Researcher: The target is an ArsR family transcriptional regulator from Betaproteobacteria, possibly just one domain of it: MITDIDFFNVLSDETRRRMLSLLLTEDELSVCELCHAVDCAQPKVSRHLAKMRQSKLLAVRRDGVWMYYRINPQLPAWAFKIVQLMAQAGESTQLLVRDRNRLLSMPDRPVRETRPTAPTTVTPMQPRVAGNTATVFDAGVRLVR

The starting design is a 64-residue minibinder: DKSDLDELYNLASEALKNQYPDLSSAEYEKGERKAKNAKSFEELIKYFAKLVKELKEKEKKRKQ

Predicted complex (target, then binder):
Amino acid sequence: MITDIDFFNVLSDETRRRMLSLLLTEDELSVCELCHAVDCAQPKVSRHLAKMRQSKLLAVRRDGVWMYYRINPQLPAWAFKIVQLMAQAGESTQLLVRDRNRLLSMPDRPVRETRPTAPTTVTPMQPRVAGNTATVFDAGVRLVR
Amino acid sequence: DKSDLDELYNLASEALKNQYPDLSSAEYEKGERKAKNAKSFEELIKYFAKLVKELKEKEKKRKQ
Repeated sequence: MITDIDFFNVLSDETRRRMLSLLLTEDELSVCELCHAVDCAQPKVSRHLAKMRQSKLLAVRRDGVWMYYRINPQLPAWAFKIVQLMAQAGESTQLLVRDRNRLLSMPDRPVRETRPTAPTTVTPMQPRVAGNTATVFDAGVRLVR
Repeated sequence: DKSDLDELYNLASEALKNQYPDLSSAEYEKGERKAKNAKSFEELIKYFAKLVKELKEKEKKRKQ
């Protein structure tokens, strides 16, 4: 699965942590959405995404001309929990708030084709992040112990 | 916030013990002090990234 060295090395970079925080609140994001949200040139974002995919922290799916990235659902519970802790600690920081606002206001976001579920909709609980996080946390915490 | 840093340390430490079962307790104790003094997730994550890099190098030398 993911190795310990790749995981911590991947998380040591601020831009990658920002992208991971966005992916925790969104189900999947395209390369252009990530570039816009973190305000970073696509060549750099693509290199970050490739590193995270090679380490198996992210999974990728092709949908037409778009590549969508998501947090790997096969991630070990300990790794997923650390990512959640990181995102929670930065949740109200000015930088992460800005990233989320840029994403939400992005013009011309790629249209997901036929998925019946809305992308990272909205409201499992108030807020949806807490609902999704709580479910995964419970399973991950129990499995780690 | 401090309890979150302690939880990160515990999760990372447990994962490293599973991956590197031959680690000495002194290395884990050093990480414990680092977690106690860390001011941010970034500081602690960078510490573990460096530690794992060193552990991988030790493992390679033993396998020769």

How does it sit?

Modeller: Its first and third helices lie against a largely helical surface. On helix 1, the binder's Leu8, Leu11 and Ala15 meet the target's Ile82, Lys81 and Trp78. Helix 3 runs past the target's Ile5, Phe8, Leu11 and Met86. Binder Glu7 and Glu42 form salt bridges with target Lys81 and Arg17, respectively. All the structures and binding changes here are computed, and none has been confirmed by measurement.

Researcher: Each round is compared with the incumbent, the best design so far. Binder Ala12, on helix 1, touches target Phe8. Is Ala12Phe good or bad for binding?

Modeller: Very bad, by prediction. The variant has no reliable placement on the target. There is probably too little room for another ring beside Phe8.

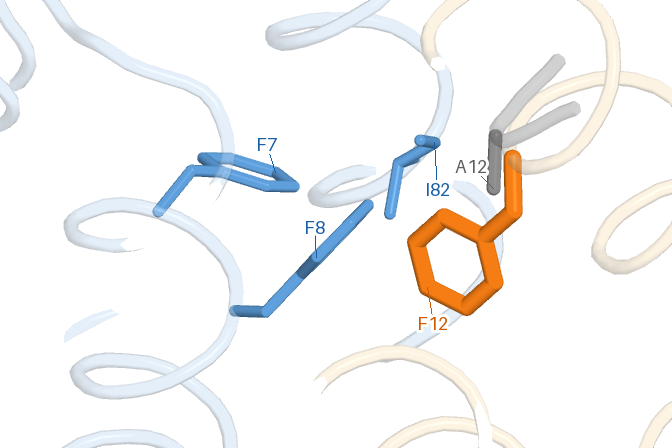
Ala12Phe near target Phe7, Phe8 and Ile82, with the old side chain gray, the new one orange and target residues blue. Throughout, dashed lines are the polar contacts of just the one model drawn; the text goes by what most predictions agree on, which may be fewer bonds.

Researcher: Would Ala12Thr, at that same contact with Phe8, be preferred over the incumbent?

Modeller: No, the incumbent is predicted to bind far better. Again the pose is uncertain. Even a modest branched side chain fails, suggesting a tight space, though threonine is also more polar and less comfortable in a helix.

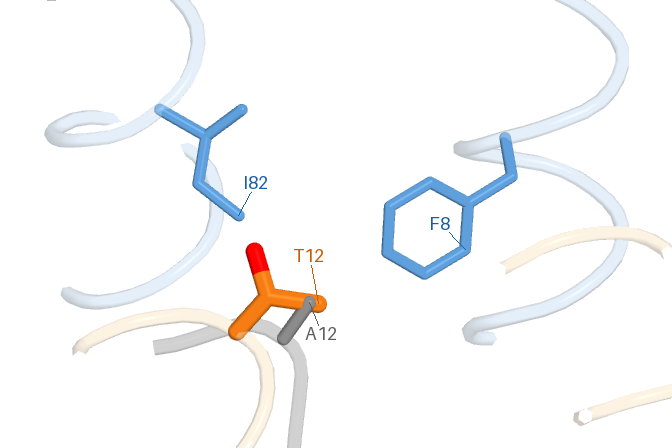
Ala12Thr with target Phe8 and Ile82.

Researcher: Binder Leu8, on helix 1, rests against target Ile82. Does Leu8His make a weaker binder?

Modeller: Yes, much weaker in the model, with no trustworthy pose. A polar ring likely suits this greasy patch poorly.

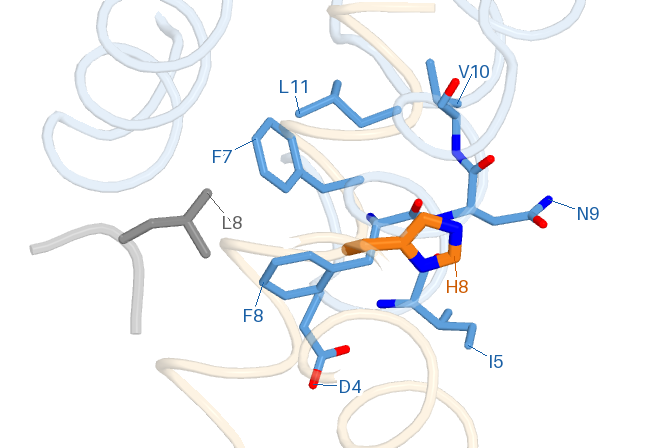
Leu8His laid onto the incumbent's pose, with target residues including Ile5, Phe8 and Leu11.

Researcher: Binder Lys46, on helix 3, only grazes target Ser12. Does the Lys46Phe variant hold on more tightly?

Modeller: Seemingly not; its predicted grip loosens. The ring finds no lasting partner, although binder Lys53 picks up target Ile5. The swap may simply leave a hydrophobic group exposed to water.

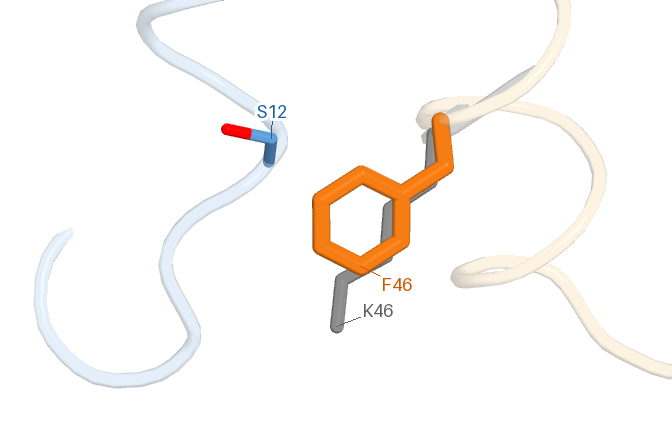
Lys46Phe with target Ser12.

Researcher: Further along helix 3, binder Lys56 leans on target Ile5. What does Lys56Ile do to binding?

Modeller: It sharply weakens predicted binding, and the complex cannot be placed with confidence. Isoleucine might seem a natural partner for Ile5, so the contacts don't explain this. Lysine's reach or charge may matter.

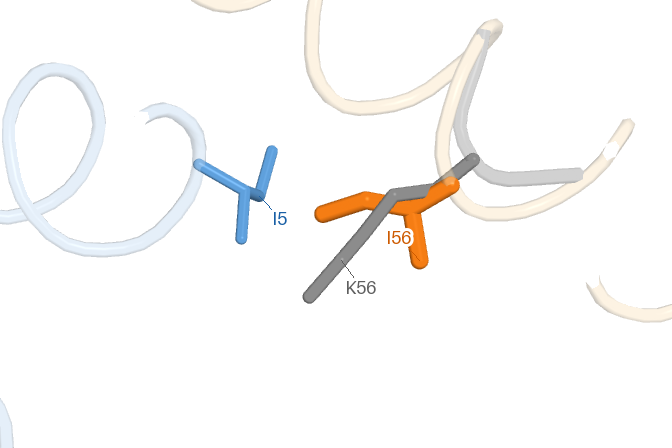
Lys56Ile laid onto the incumbent's pose, with target Ile5.

Researcher: Back to binder Leu8 and its contact with Ile82. In which direction does Leu8Gln push binding?

Modeller: Steeply downward in the prediction, leaving no dependable pose. Together with histidine, this suggests that polar groups cost too much to bury here.

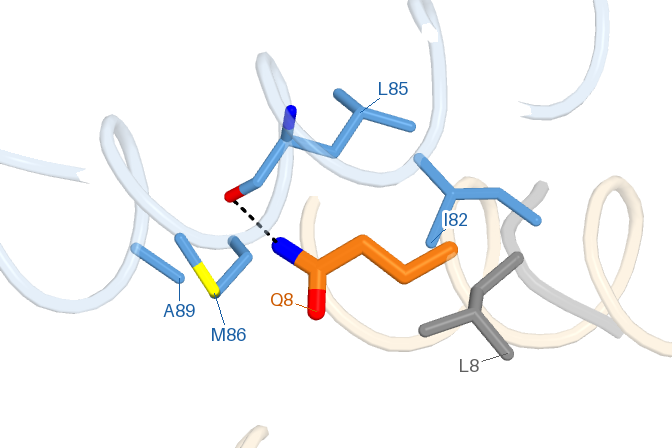
Leu8Gln with target Ile82, Leu85, Met86 and Ala89.

Researcher: Binder Leu11, on helix 1, lies against target Lys81 and Ile82. Is Leu11Trp good or bad?

Modeller: Very bad for modelled binding. No convincing arrangement emerges. Tryptophan is still largely hydrophobic, so its bulk is the likelier problem.

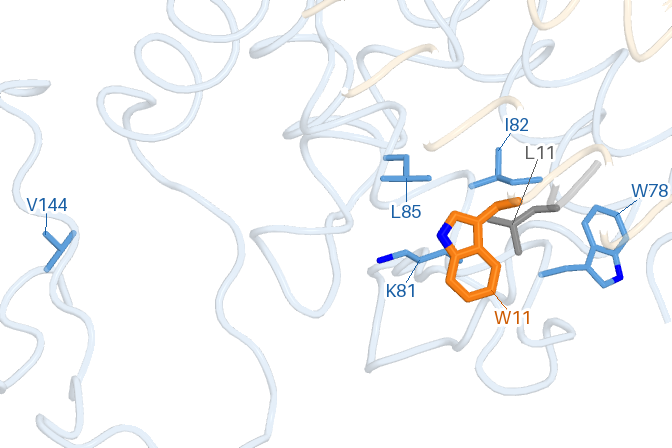
Leu11Trp with target Trp78, Lys81, Ile82 and Leu85.

Researcher: Binder Glu7, also on helix 1, pairs with target Lys81 and touches Leu85. Would Glu7Lys be preferred?

Modeller: No, the incumbent is expected to bind better. Lys7 still touches Leu85, but the salt bridge is gone, and other contacts shift, with binder Tyr20 leaving target Asp4. Putting a positive charge near Lys81 plausibly turns attraction into repulsion.

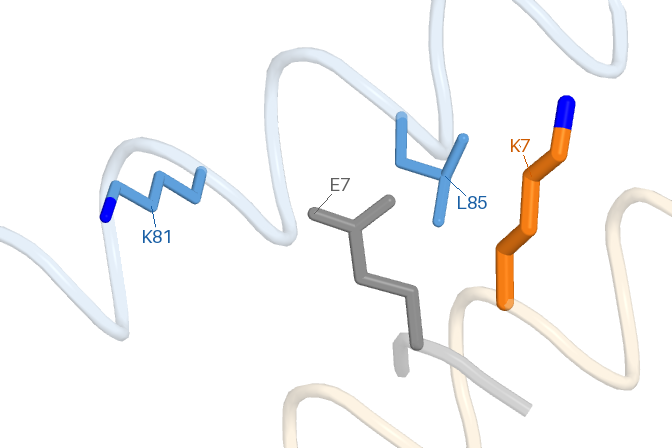
Ile, Leu and charge aside, this shows Glu7Lys with target Lys81 and Leu85.

Researcher: Binder Ile45, on helix 3, contacts target Phe8, Leu11 and Ser12. Does Ile45Phe weaken binding?

Modeller: No, it is predicted to strengthen it, and the variant becomes the incumbent. Phe45 keeps those partners and also reaches Arg17, Ile82 and Met86, apparently filling a hollow that isoleucine left partly empty. Helix 1 adjusts too: binder Leu8 moves from Ile82 to Leu85, and the binder's Asp4 hydrogen-bonds to the backbone of target Gly90.

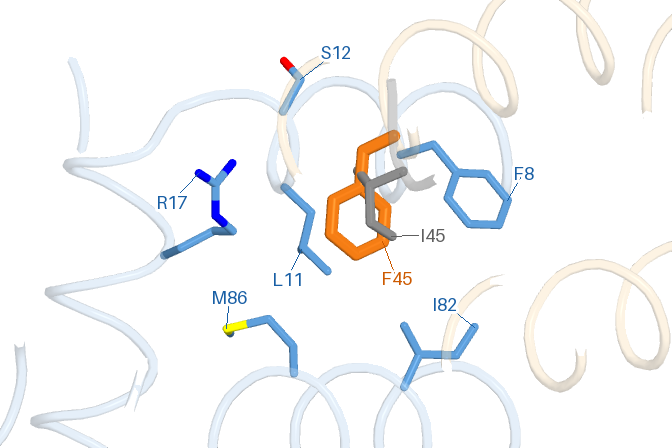
Ile45Phe with target Phe8, Leu11, Ser12, Arg17, Ile82 and Met86.

Researcher: Binder Phe41, on helix 3, now sits against target Arg17, Met86 and Ala89. Does Phe41Ala hold on more tightly?

Modeller: Seemingly not; the computed grip is far looser. Ala41 makes a backbone hydrogen bond to target Glu91 but loses the ring's packing. A methyl group is probably too small to cover this surface.

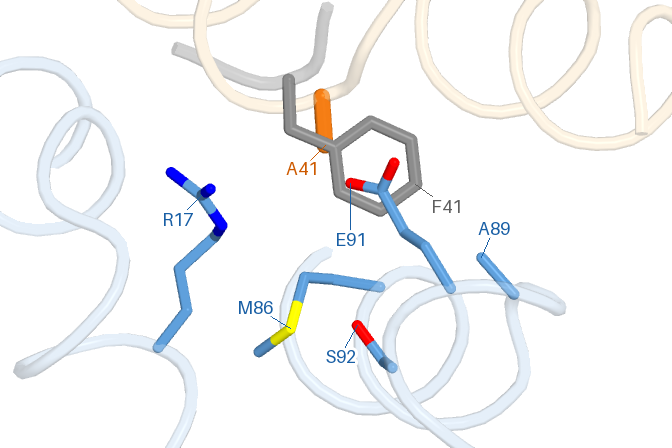
Phe41Ala with target Arg17, Met86, Ala89 and Glu91.

Researcher: What does Phe41Leu do, replacing the same ring against Arg17, Met86 and Ala89?

Modeller: Nothing notable; predicted binding holds steady, so Phe41 stays. Leucine gives up Met86 but keeps Arg17 and Ala89, and meets Glu91 through both packing and a backbone hydrogen bond. The position seems to need hydrophobic bulk, aromatic or otherwise.

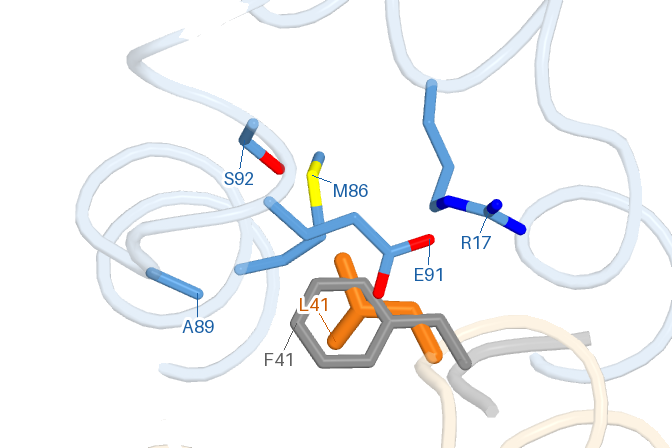
Phe41Leu with target Arg17, Met86, Ala89 and Glu91.

Researcher: Binder Phe48, on helix 3, meets target Phe8. Which way does Phe48Trp push binding?

Modeller: Far downward, according to the model, which finds no credible pose. The larger ring may crowd Phe8 or disturb the packing between the binder's own helices.

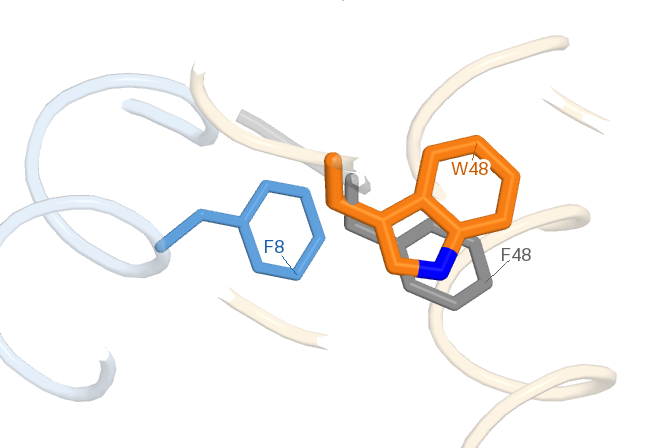
Phe48Trp with target Phe8.

Researcher: Binder Phe45 sits among target Phe8, Leu11, Ser12, Arg17, Ile82 and Met86. Is Phe45Tyr good or bad?

Modeller: Very bad, as predicted. Tyr45 retains Leu11, Arg17 and Met86 but loses Phe8, Ser12 and Ile82, and the binder's hydrogen bond to Gly90 disappears. The hydroxyl probably cannot be accommodated in the hydrophobic hollow and displaces the ring.

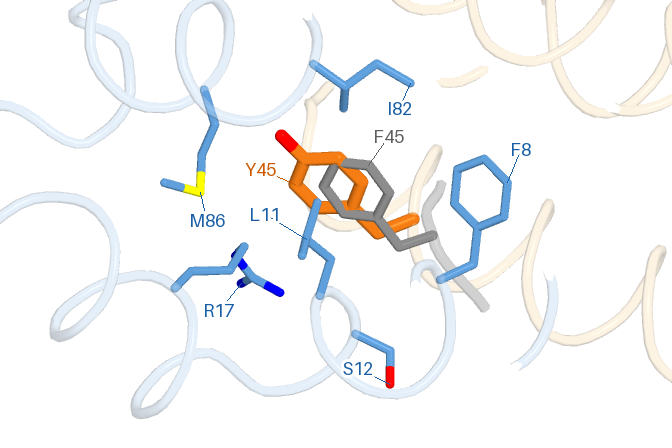
Phe45Tyr with target Phe8, Leu11, Ser12, Arg17, Ile82 and Met86.

Researcher: Binder Glu42, on helix 3, began with a salt bridge, but in the incumbent it only brushes target Arg17 and Ser12. Would Glu42Thr be preferred?

Modeller: Yes, it is predicted to bind better and takes over as incumbent, alongside Phe45. Thr42 hydrogen-bonds to Arg17. A short, well-placed polar group seems to serve better than a long, flexible acid that was hardly engaged.

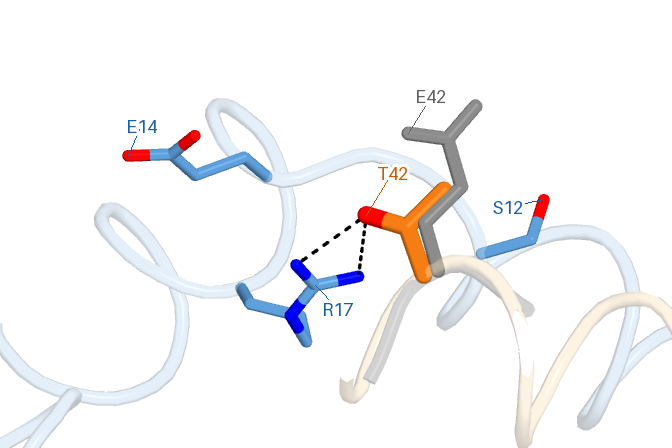
Glu42Thr with target Ser12, Glu14 and Arg17.

Researcher: With Thr42 next door, binder Phe41 touches target Arg17, Met86, Ala89 and Glu91. Does Phe41Leu make a weaker binder in this setting?

Modeller: Not weaker, just about equivalent in the prediction. Leucine again trades Met86 for a backbone hydrogen bond to Glu91 while keeping the other partners, which supports the idea that its bulk suffices. Phe41 remains.

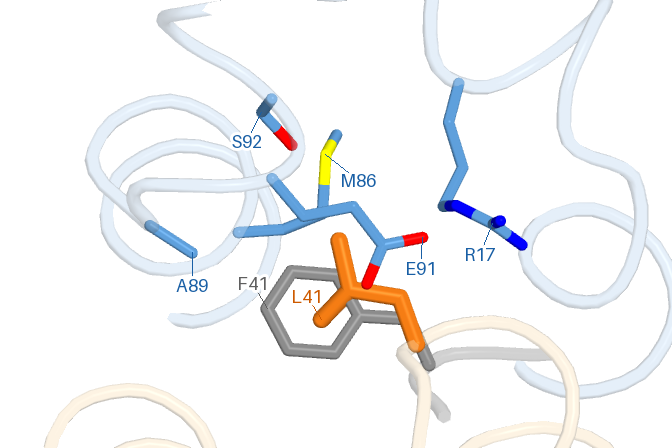
Phe41Leu in the Thr42 design, with target Arg17, Met86, Ala89 and Glu91.

Researcher: Binder Val52, on helix 3, contacts the target's Asp4, Ile5 and Phe8. Does Val52Ala hold on more tightly?

Modeller: Seemingly yes; predicted binding improves, and Ala52 joins the incumbent. It keeps Asp4 and Ile5 but lets go of Phe8, and binder Lys56 loses a salt bridge it had formed with target Asp4. Those losses don't explain a gain. Alanine may relieve crowding or favor the helix more than valine does.

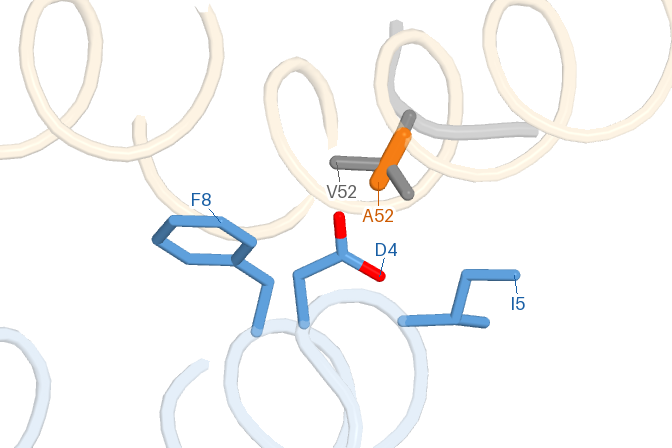
Val52Ala with target Asp4, Ile5 and Phe8.

Researcher: Binder Thr42 has its hydrogen bond to target Arg17. What does Thr42Val do?

Modeller: It greatly weakens computed binding. Valine still touches Arg17 but cannot make that hydrogen bond, and the binder's link to Gly90 also goes. Since the two side chains have nearly the same shape, the hydroxyl is probably what matters.

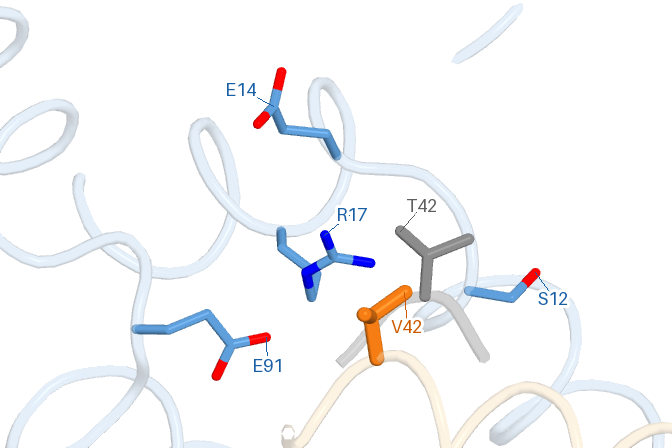
Thr42Val with target Ser12, Glu14, Arg17 and Glu91.

Researcher: Binder Gln19, at the end of helix 1, makes only glancing contact with target Asp4 and Trp78. Where does Gln19Ile push binding?

Modeller: Nowhere; the prediction stays about level, and Gln19 is kept. Isoleucine settles against both residues, but contact at the rim of the interface apparently adds little.

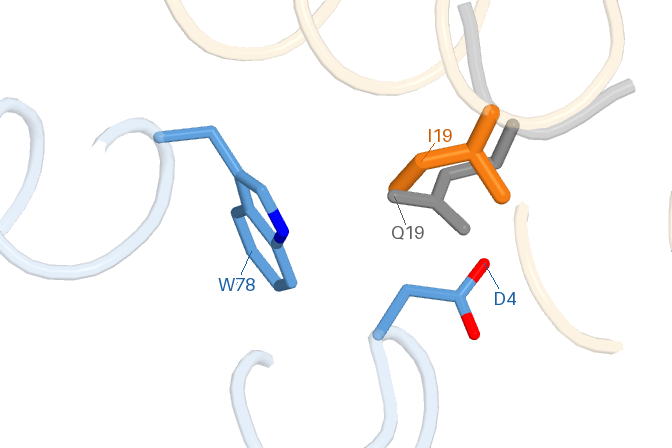
Gln19Ile with target Asp4 and Trp78.

Researcher: Binder Leu8 now rests on target Leu85 and Met86. Is Leu8Ile good or bad?

Modeller: Neither, by prediction, so Leu8 stays. Isoleucine keeps both partners. Unlike histidine and glutamine in the starting design, it preserves leucine's size and greasiness, which is probably what this spot requires.

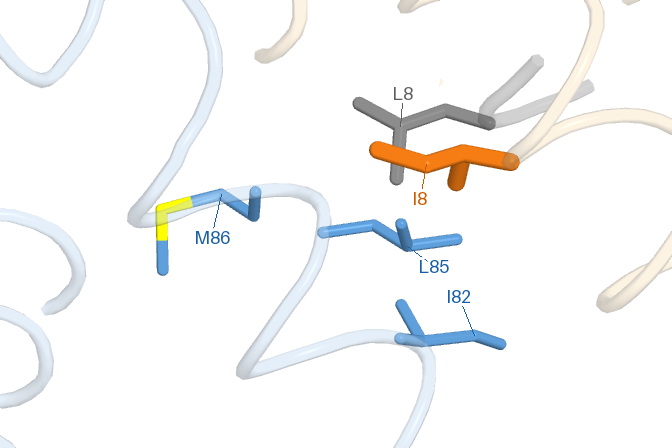
Leu8Ile with target Ile82, Leu85 and Met86.

Researcher: Which design comes out best overall?

Modeller: The one carrying Glu42Thr + Ile45Phe + Val52Ala, all on helix 3. It is predicted to bind far better than the start, with a confidently modelled interface. Its sequence is: DKSDLDELYNLASEALKNQYPDLSSAEYEKGERKAKNAKSFTELFKYFAKLAKELKEKEKKRKQ

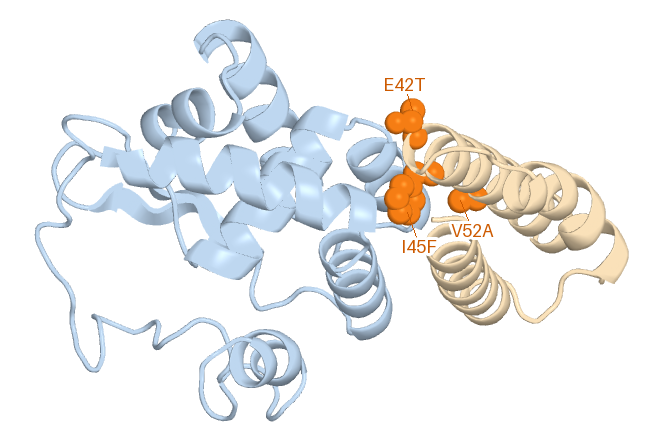
The final complex, with the target pale blue, the binder pale orange and the side chains that differ from the start as orange spheres.

Researcher: What does this target want from a binder?

Modeller: The predictions favor closely fitted hydrophobic side chains over the target's Phe8, Leu11, Ile82, Leu85 and Met86. On the binder, that means phenylalanine at 45 to fill the hollow, phenylalanine or leucine at 41, leucine or isoleucine at 8, and keeping Leu11 and Phe48. Positions 12 and 52, near the target's first helix, do best as alanine.

Around that core, they favor threonine at 42, hydrogen-bonded to target Arg17, and retaining the binder's Glu7, Lys46 and Lys56. Position 19 accepts either glutamine or isoleucine.

They disfavor polar groups at binder position 8, a hydroxyl on the ring at 45, tryptophan at 11 or 48, and enlarging Ala12. Shrinking 41 to alanine, removing the hydroxyl at 42, reversing the charge at 7 and placing hydrophobic residues at 46 or 56 are also expected to cost binding.